# Nanobody substitutions against a ubiquitin-like protein

A histidine, whose ring can both pack and form hydrogen bonds, sits in a loop of the target, a ubiquitin-like domain-containing protein from Saliceae.

Target sequence: MQVKISFNDKELEVEVEENATVLGLKQRLHDKFSLQPLAQELEFDGFILQNHGKTLRSYHIGNNAKIVLRELFGISIHVVKQDKDGEPPHNFKIGRNIKKNKINSP

Starting nanobody: QVQLQESGGGLVQPGGSLRLSCIASGRTLDTFDTGWFRQVPGKERTFVSGIFYDGDTAYYVNSVKGRFTISRDRAKNTVYLQMNSLKPEDTAVYYCAAVNLLLGEAYWGQGTQVTVSS

Here is the predicted structure of the unmutated complex.
């Protein structure tokens, strides 16, 4: 089946197997965008695809479904501050809007 | 709410081995995807390996496949990266990362230096 991936103001069709898992889709998108699965956020119909072992069908994703892809490491990453003397935090916070389909070009 | 602390870095000769550990505190990593990134000075962090919460499926970049093994010990709330057959191009600061997509949370460790001298 084909799914429509929204990324960086572009819409691309991606072929996947009918029984593809969320991880399978993320691996396919890695081949297309050079974006590692850990760095991918996928959203369908306002719902985040968090369970990588589940099939796209279990999320009610069918042929021509529109899925939003976001790249996580172009945005702030949360680090809970450790209260340590003399060491500033070296990490960033993630801010995201689950209903927002913003994707920056890689 | 989650603190990540890497350890196990150091100086090693080409062909040597190191085992990196990433210990989490504050909350369990049971619902987090976790992984390792590395950074050479002046360049962006690049992905090395990840392990997903829901099936413990491991994922590797091609340049480390067969040499590196990611694993998790849920009882110790710890993620490991076993690095074998190390090469000079593996020299970097290695960062542990944890992502909970449902909660919209992501965390980095402070990094551990790995140096492979030729």

Numbering is sequential along each chain, with no antibody scheme. All structures and outcomes here are computed predictions, untested by experiment. Each trial alters the running best, initially the starting nanobody, which has no reliable pose on the target.

## Trial 1: T34M/Y53L/L101Q

Problem: What does T34M/Y53L/L101Q do to predicted affinity?

Solution: Reduces it. CDR1 gains a methionine, CDR2 loses an aromatic ring and CDR3 becomes more polar. The pose stays uncertain, so contacts offer no explanation.

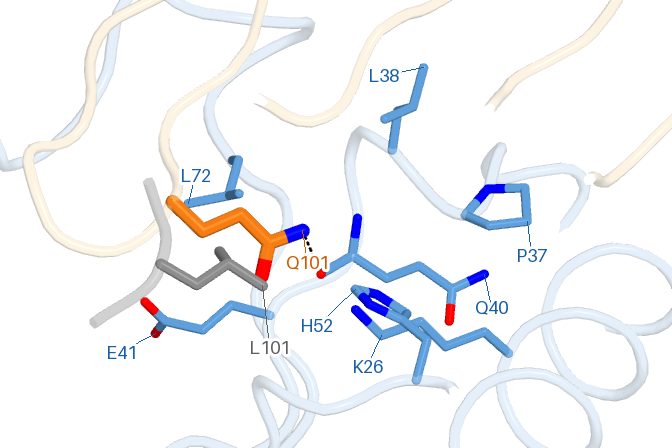
L101Q with target residues including L38, E41 and H52, showing the old side chain gray, the new one orange and the target's residues blue. The close-ups each come from a single predicted structure, whose polar contacts are dashed; a bond that most other predictions lack is treated as absent in the text.

## Trial 2: D54K/Y107L

Problem: Where does D54K/Y107L stand relative to the running best?

Solution: Behind it in predicted binding. Reversing a CDR2 charge while removing a CDR3 ring leaves the pose unresolved.

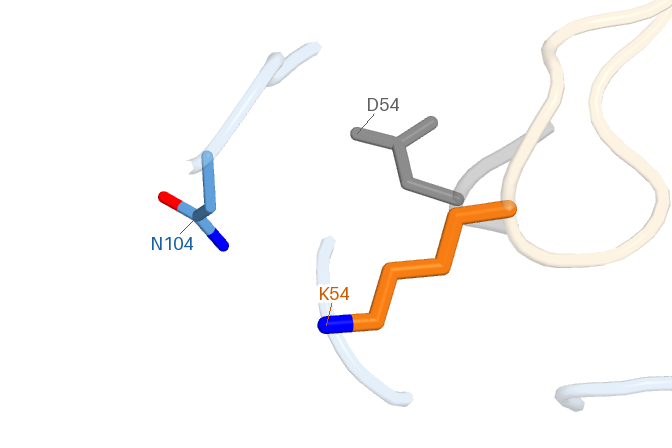
D54K with target N104.

## Trial 3: D56P

Problem: Is the D56P variant expected to bind less well?

Solution: Yes, weaker binding is predicted. Proline removes a charge and restricts the CDR2 backbone, but no dependable pose emerges.

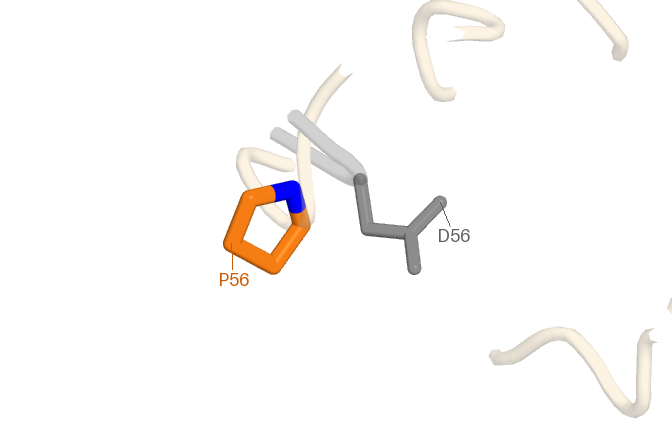
D56P, with no target residue close enough to draw.

## Trial 4: Y59Q

Problem: What does Y59Q do to the binder's modelled affinity?

Solution: Lowers it. A flexible amide replaces a CDR2 ring, and neither design can be placed reliably enough to say why that hurts.

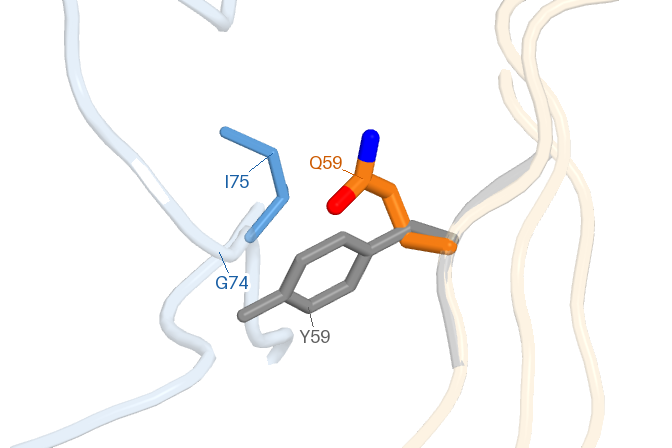
Y59Q with target G74 and I75.

## Trial 5: T34V/G55V/L102A

Problem: How does T34V/G55V/L102A change affinity?

Solution: It is predicted to raise it, and a credible pose appears. In CDR2, V55 rests against target H52, while V34 in CDR1 grazes target L38 and A102 in CDR3 grazes target Q50. Valine may supply packing surface that glycine lacks, but this trial isolates no substitution. All three are carried forward.

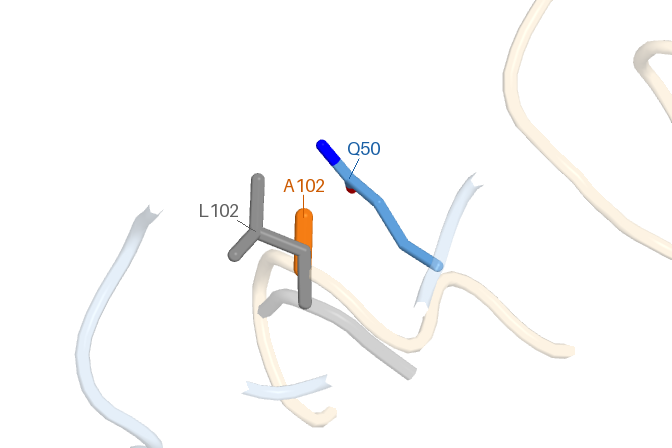
L102A with target Q50.

## Trial 6: G104V/Y107D

Problem: With G104V/Y107D, would the complex be more or less stable?

Solution: Far less stable, as modelled. In CDR3, G104 brushes target I103 and Y107 lies against target K99, whereas the variant has no settled pose. Crowding at 104 or losing the ring could be responsible.

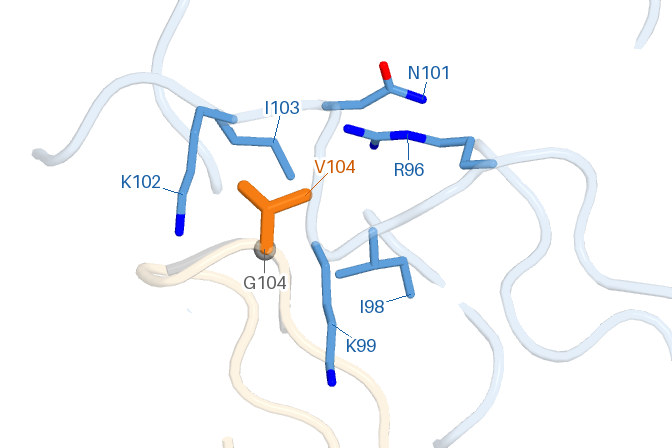
G104V with target residues including K99 and I103.

## Trial 7: D54L

Problem: What does D54L do to predicted affinity?

Solution: Reduces it sharply. In CDR2, D54 sits against target N51 and H52, hydrogen-bonding to the H52 side chain and the backbone of H52 and G53. Leucine is similar in size but its side chain cannot form these bonds, which probably explains why the pose becomes uncertain.

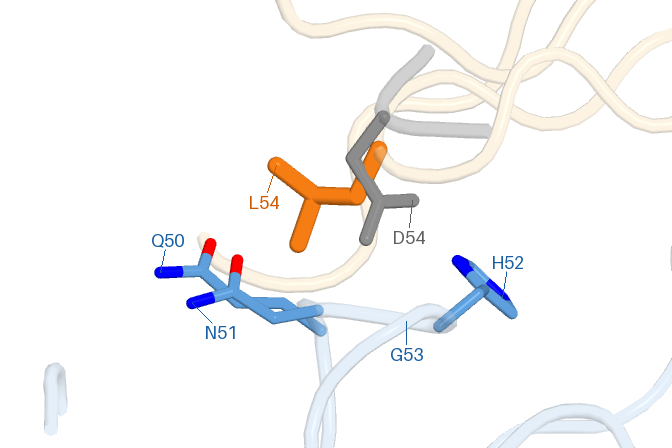
D54L with target Q50, N51, H52 and G53.

## Trial 8: Y59R/A97P/E105R

Problem: Where does Y59R/A97P/E105R stand against the running best?

Solution: Far behind in predicted binding, with no reliable pose. Beforehand, Y59 in CDR2 covers target L23, Q27 and P37 and hydrogen-bonds to Q27. In CDR3, A97 meets target F73, while E105 has no lasting contact. Arginine at 59 and proline at 97 may disturb two largely nonpolar patches, but the effects cannot be separated.

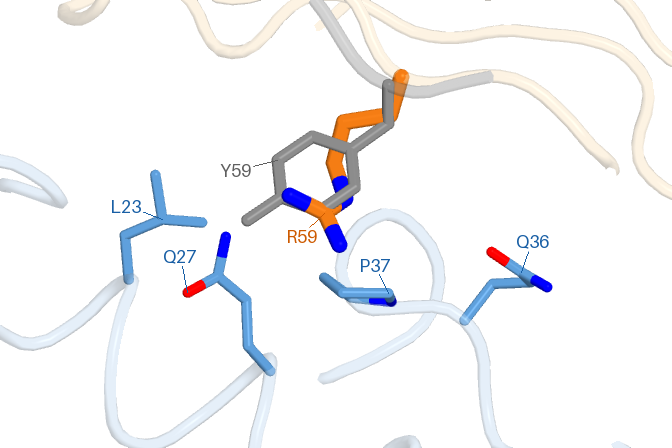
Y59R with target L23, Q27, Q36 and P37.

## Trial 9: Y53S/A106E

Problem: Is the Y53S/A106E variant expected to bind less well than the running best?

Solution: No, comparable binding is predicted. The short S53 loses tyrosine's hydrogen bond to target N51, and CDR3 position 106 moves from target I98 to F73. As the pose shifts, binder F37 and W108 leave target I75, and binder D54 loses its bond to target G53. Gains may offset losses, and the running best stays.

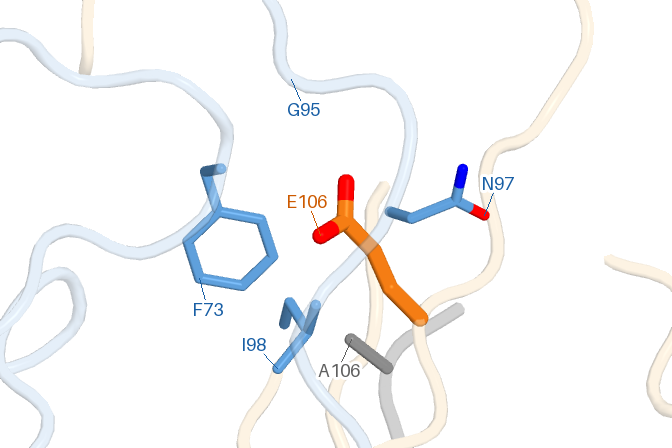
A106E with target F73, G95, N97 and I98.

## Trial 10: G104A/Y107W

Problem: What does G104A/Y107W do to computed affinity?

Solution: Lowers it. The contacts with target I103 and K99 give way to an uncertain pose. Position 107 remains aromatic, which casts suspicion on replacing glycine, though tryptophan's bulk could also matter.

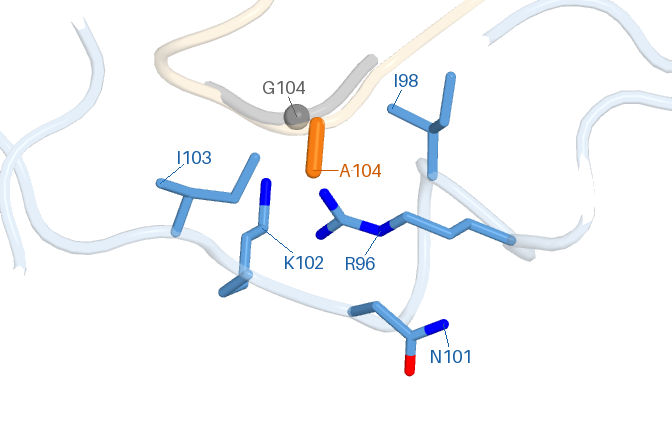
G104A with target residues including I98 and I103.

## Trial 11: G104T

Problem: How does G104T change affinity?

Solution: It is expected to lower it. Glycine only skims target I103, yet replacing it alone leaves no trustworthy pose. Every variant with a side chain here fares worse, suggesting that CDR3 needs glycine's small size or backbone freedom.

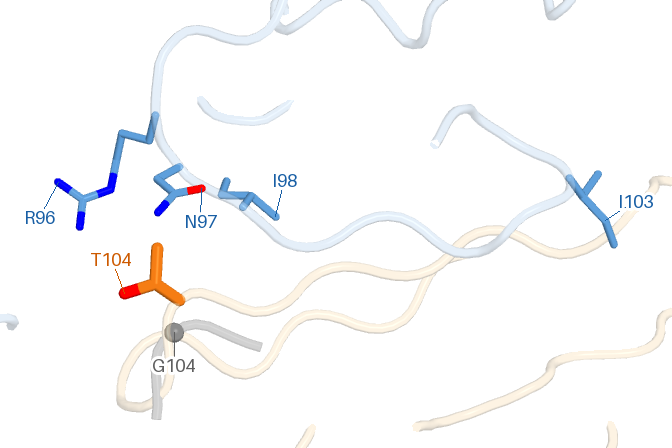
G104T with target R96, N97, I98 and I103.

## Trial 12: L103P

Problem: Would L103P make the complex more or less stable?

Solution: Less stable, by prediction. Binder L103 has no persistent target contact, so the loss of a clear pose may reflect proline constraining CDR3.

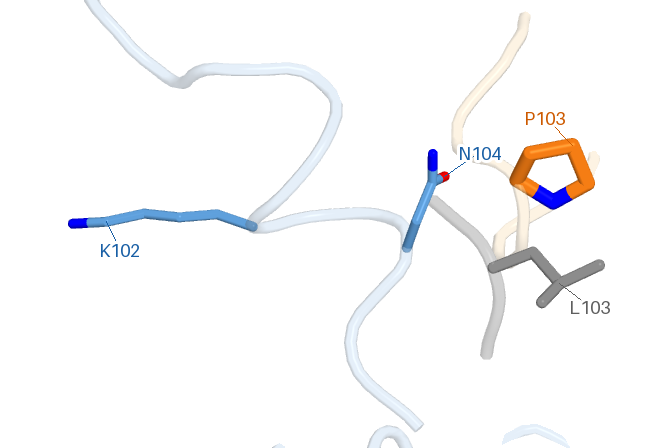
L103P with target K102 and N104.

## Trial 13: D56P/A58T

Problem: What does D56P/A58T do to predicted affinity?

Solution: Raises it. Neither CDR2 position holds a target contact before or after. Elsewhere, binder Y53 gains a hydrogen bond to the target Q50 backbone and packing against H52. Binder Y95 reaches target P88, while binder W108 leaves target I75.

The benefit is plausibly indirect, through loop shape. D56P alone hurts the starting design, so either A58T or the changed background may make the difference. Both substitutions are carried forward.

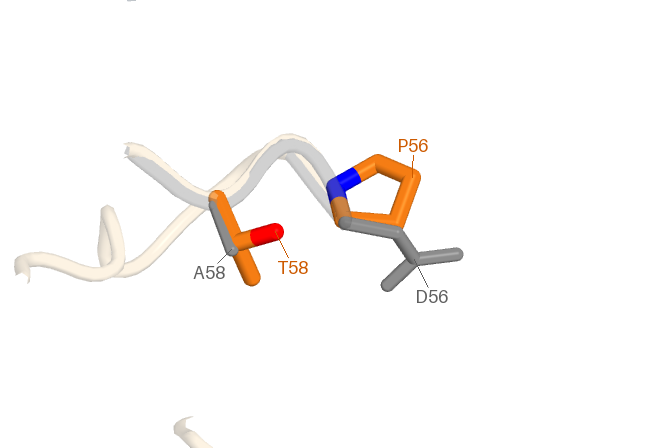
D56P/A58T, with no target residue close enough to draw.

## Trial 14: L101T/A106L

Problem: Where does L101T/A106L stand relative to the running best?

Solution: About level in predicted binding. Binder L101 lies against target E41 and Q50, with a backbone hydrogen bond to R96, whereas the smaller T101 meets target E41 and L72. Binder A106, in the current pose, pairs backbones with target F92 and touches I94. Leucine there meets target F73 instead, and binder W108 leaves target F92. These exchanges seem to cancel, and neither substitution is kept.

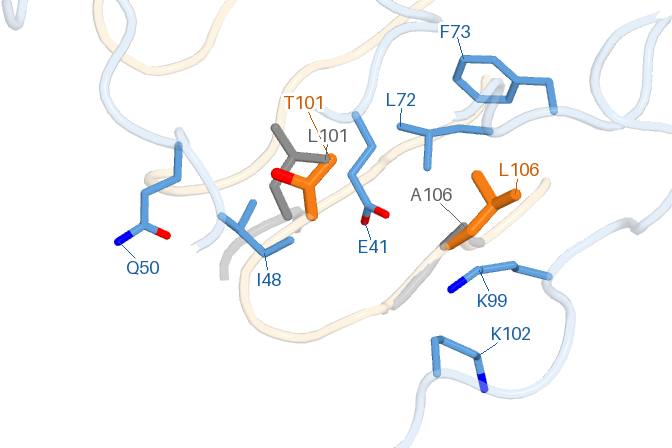
L101T/A106L with target residues including E41, Q50, L72 and F73.

## Trial 15: A106K

Problem: Is the A106K variant expected to bind less well?

Solution: No, far better binding is predicted. The pose shifts, and position 106 exchanges target F92 and I94 for packing against L72, F73 and N101. Lysine also hydrogen-bonds to the target L72 backbone, while its own backbone pairs with that of target K102. Binder Y95 and W108 lose target P88 and F92, respectively.

The glutamate and leucine variants also reach target F73, without a net gain. Lysine's advantage may be a long nonpolar stem ending in a hydrogen-bond donor. A106K is carried forward.

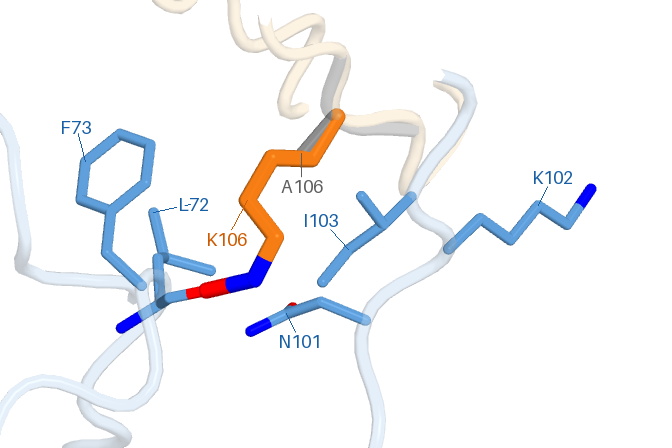
A106K with target L72, F73, N101, K102 and I103.

## Trial 16: F52L/L101D/Y107Q

Problem: What does F52L/L101D/Y107Q do to modelled affinity?

Solution: Lowers it greatly. In CDR2, F52 spans target L23, P37, L38 and H52, but leucine keeps only the last two. Position 101 trades packing against target E41 and Q50 for I48, and puts a negative charge near E41. Position 107 loses its faint contact with target N104. Binder D33 also leaves target L38, and binder T57 and Y59 leave target L23. Thinner packing and charge repulsion probably both contribute.

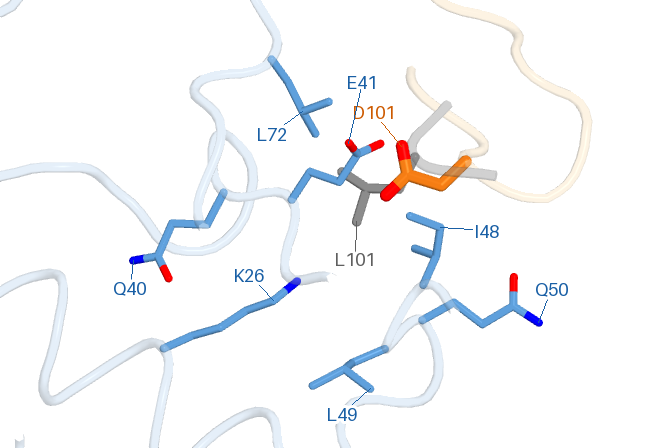
L101D with target residues including E41, I48 and Q50.

## Trial 17: V34T

Problem: How does V34T change affinity?

Solution: It is predicted to lower it. Both residues only graze target L38, but restoring threonine costs binder F37 its contact with L38. Since a hydroxyl replaces a methyl group, valine's nonpolar character may support the neighbouring packing. V34 stays.

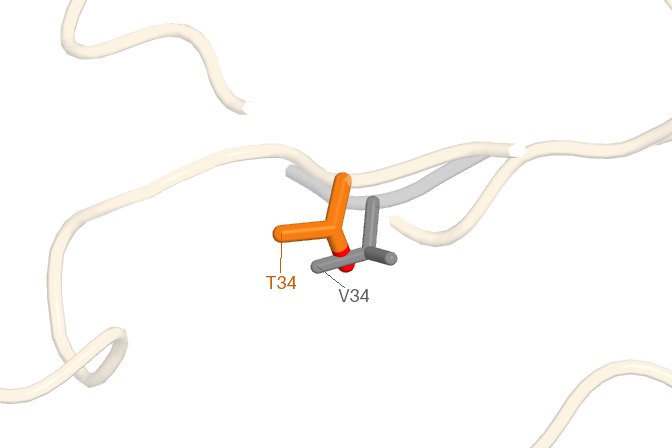
V34T, with no target residue close enough to draw.

## What the target wants from a binder

The overall best is the trial 15 design, T34V/G55V/D56P/A58T/L102A/A106K. It has a confidently modelled interface and far better predicted binding than the start.

Final sequence: QVQLQESGGGLVQPGGSLRLSCIASGRTLDTFDVGWFRQVPGKERTFVSGIFYDVPTTYYVNSVKGRFTISRDRAKNTVYLQMNSLKPEDTAVYYCAAVNLALGEKYWGQGTQVTVSS

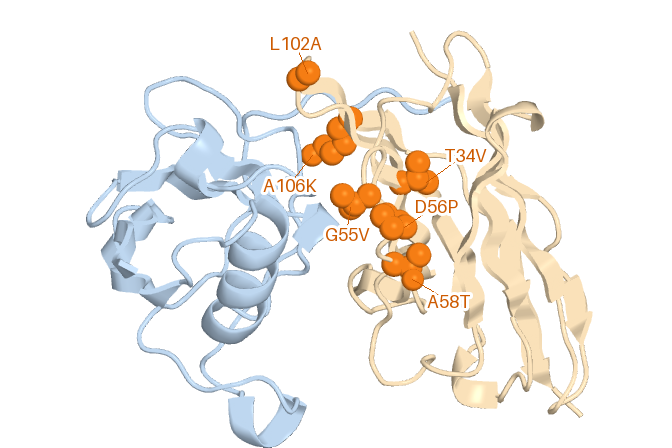
The final complex, with the target pale blue, the binder pale orange and substituted side chains as orange spheres.

The predictions favor aromatic binder residues F52 and Y59 over target L23 and P37, with framework F37 and F47 against target L38. Around target H52, they favor a hydrogen-bonding aspartate at binder position 54, flanked by Y53 and V55. At target L72 and F73, they favor lysine at 106, alongside nonpolar packing from binder A97, V99 and W108. Binder V34, G104 and the P56/T58 pair appear to help indirectly.

They argue against a nonpolar replacement for binder D54, a side chain at 104 and proline at 103. Less certainly, because those substitutions come with others or lack a reliable pose, they also argue against removing the rings at 52 and 59 or placing a negative charge beside target E41.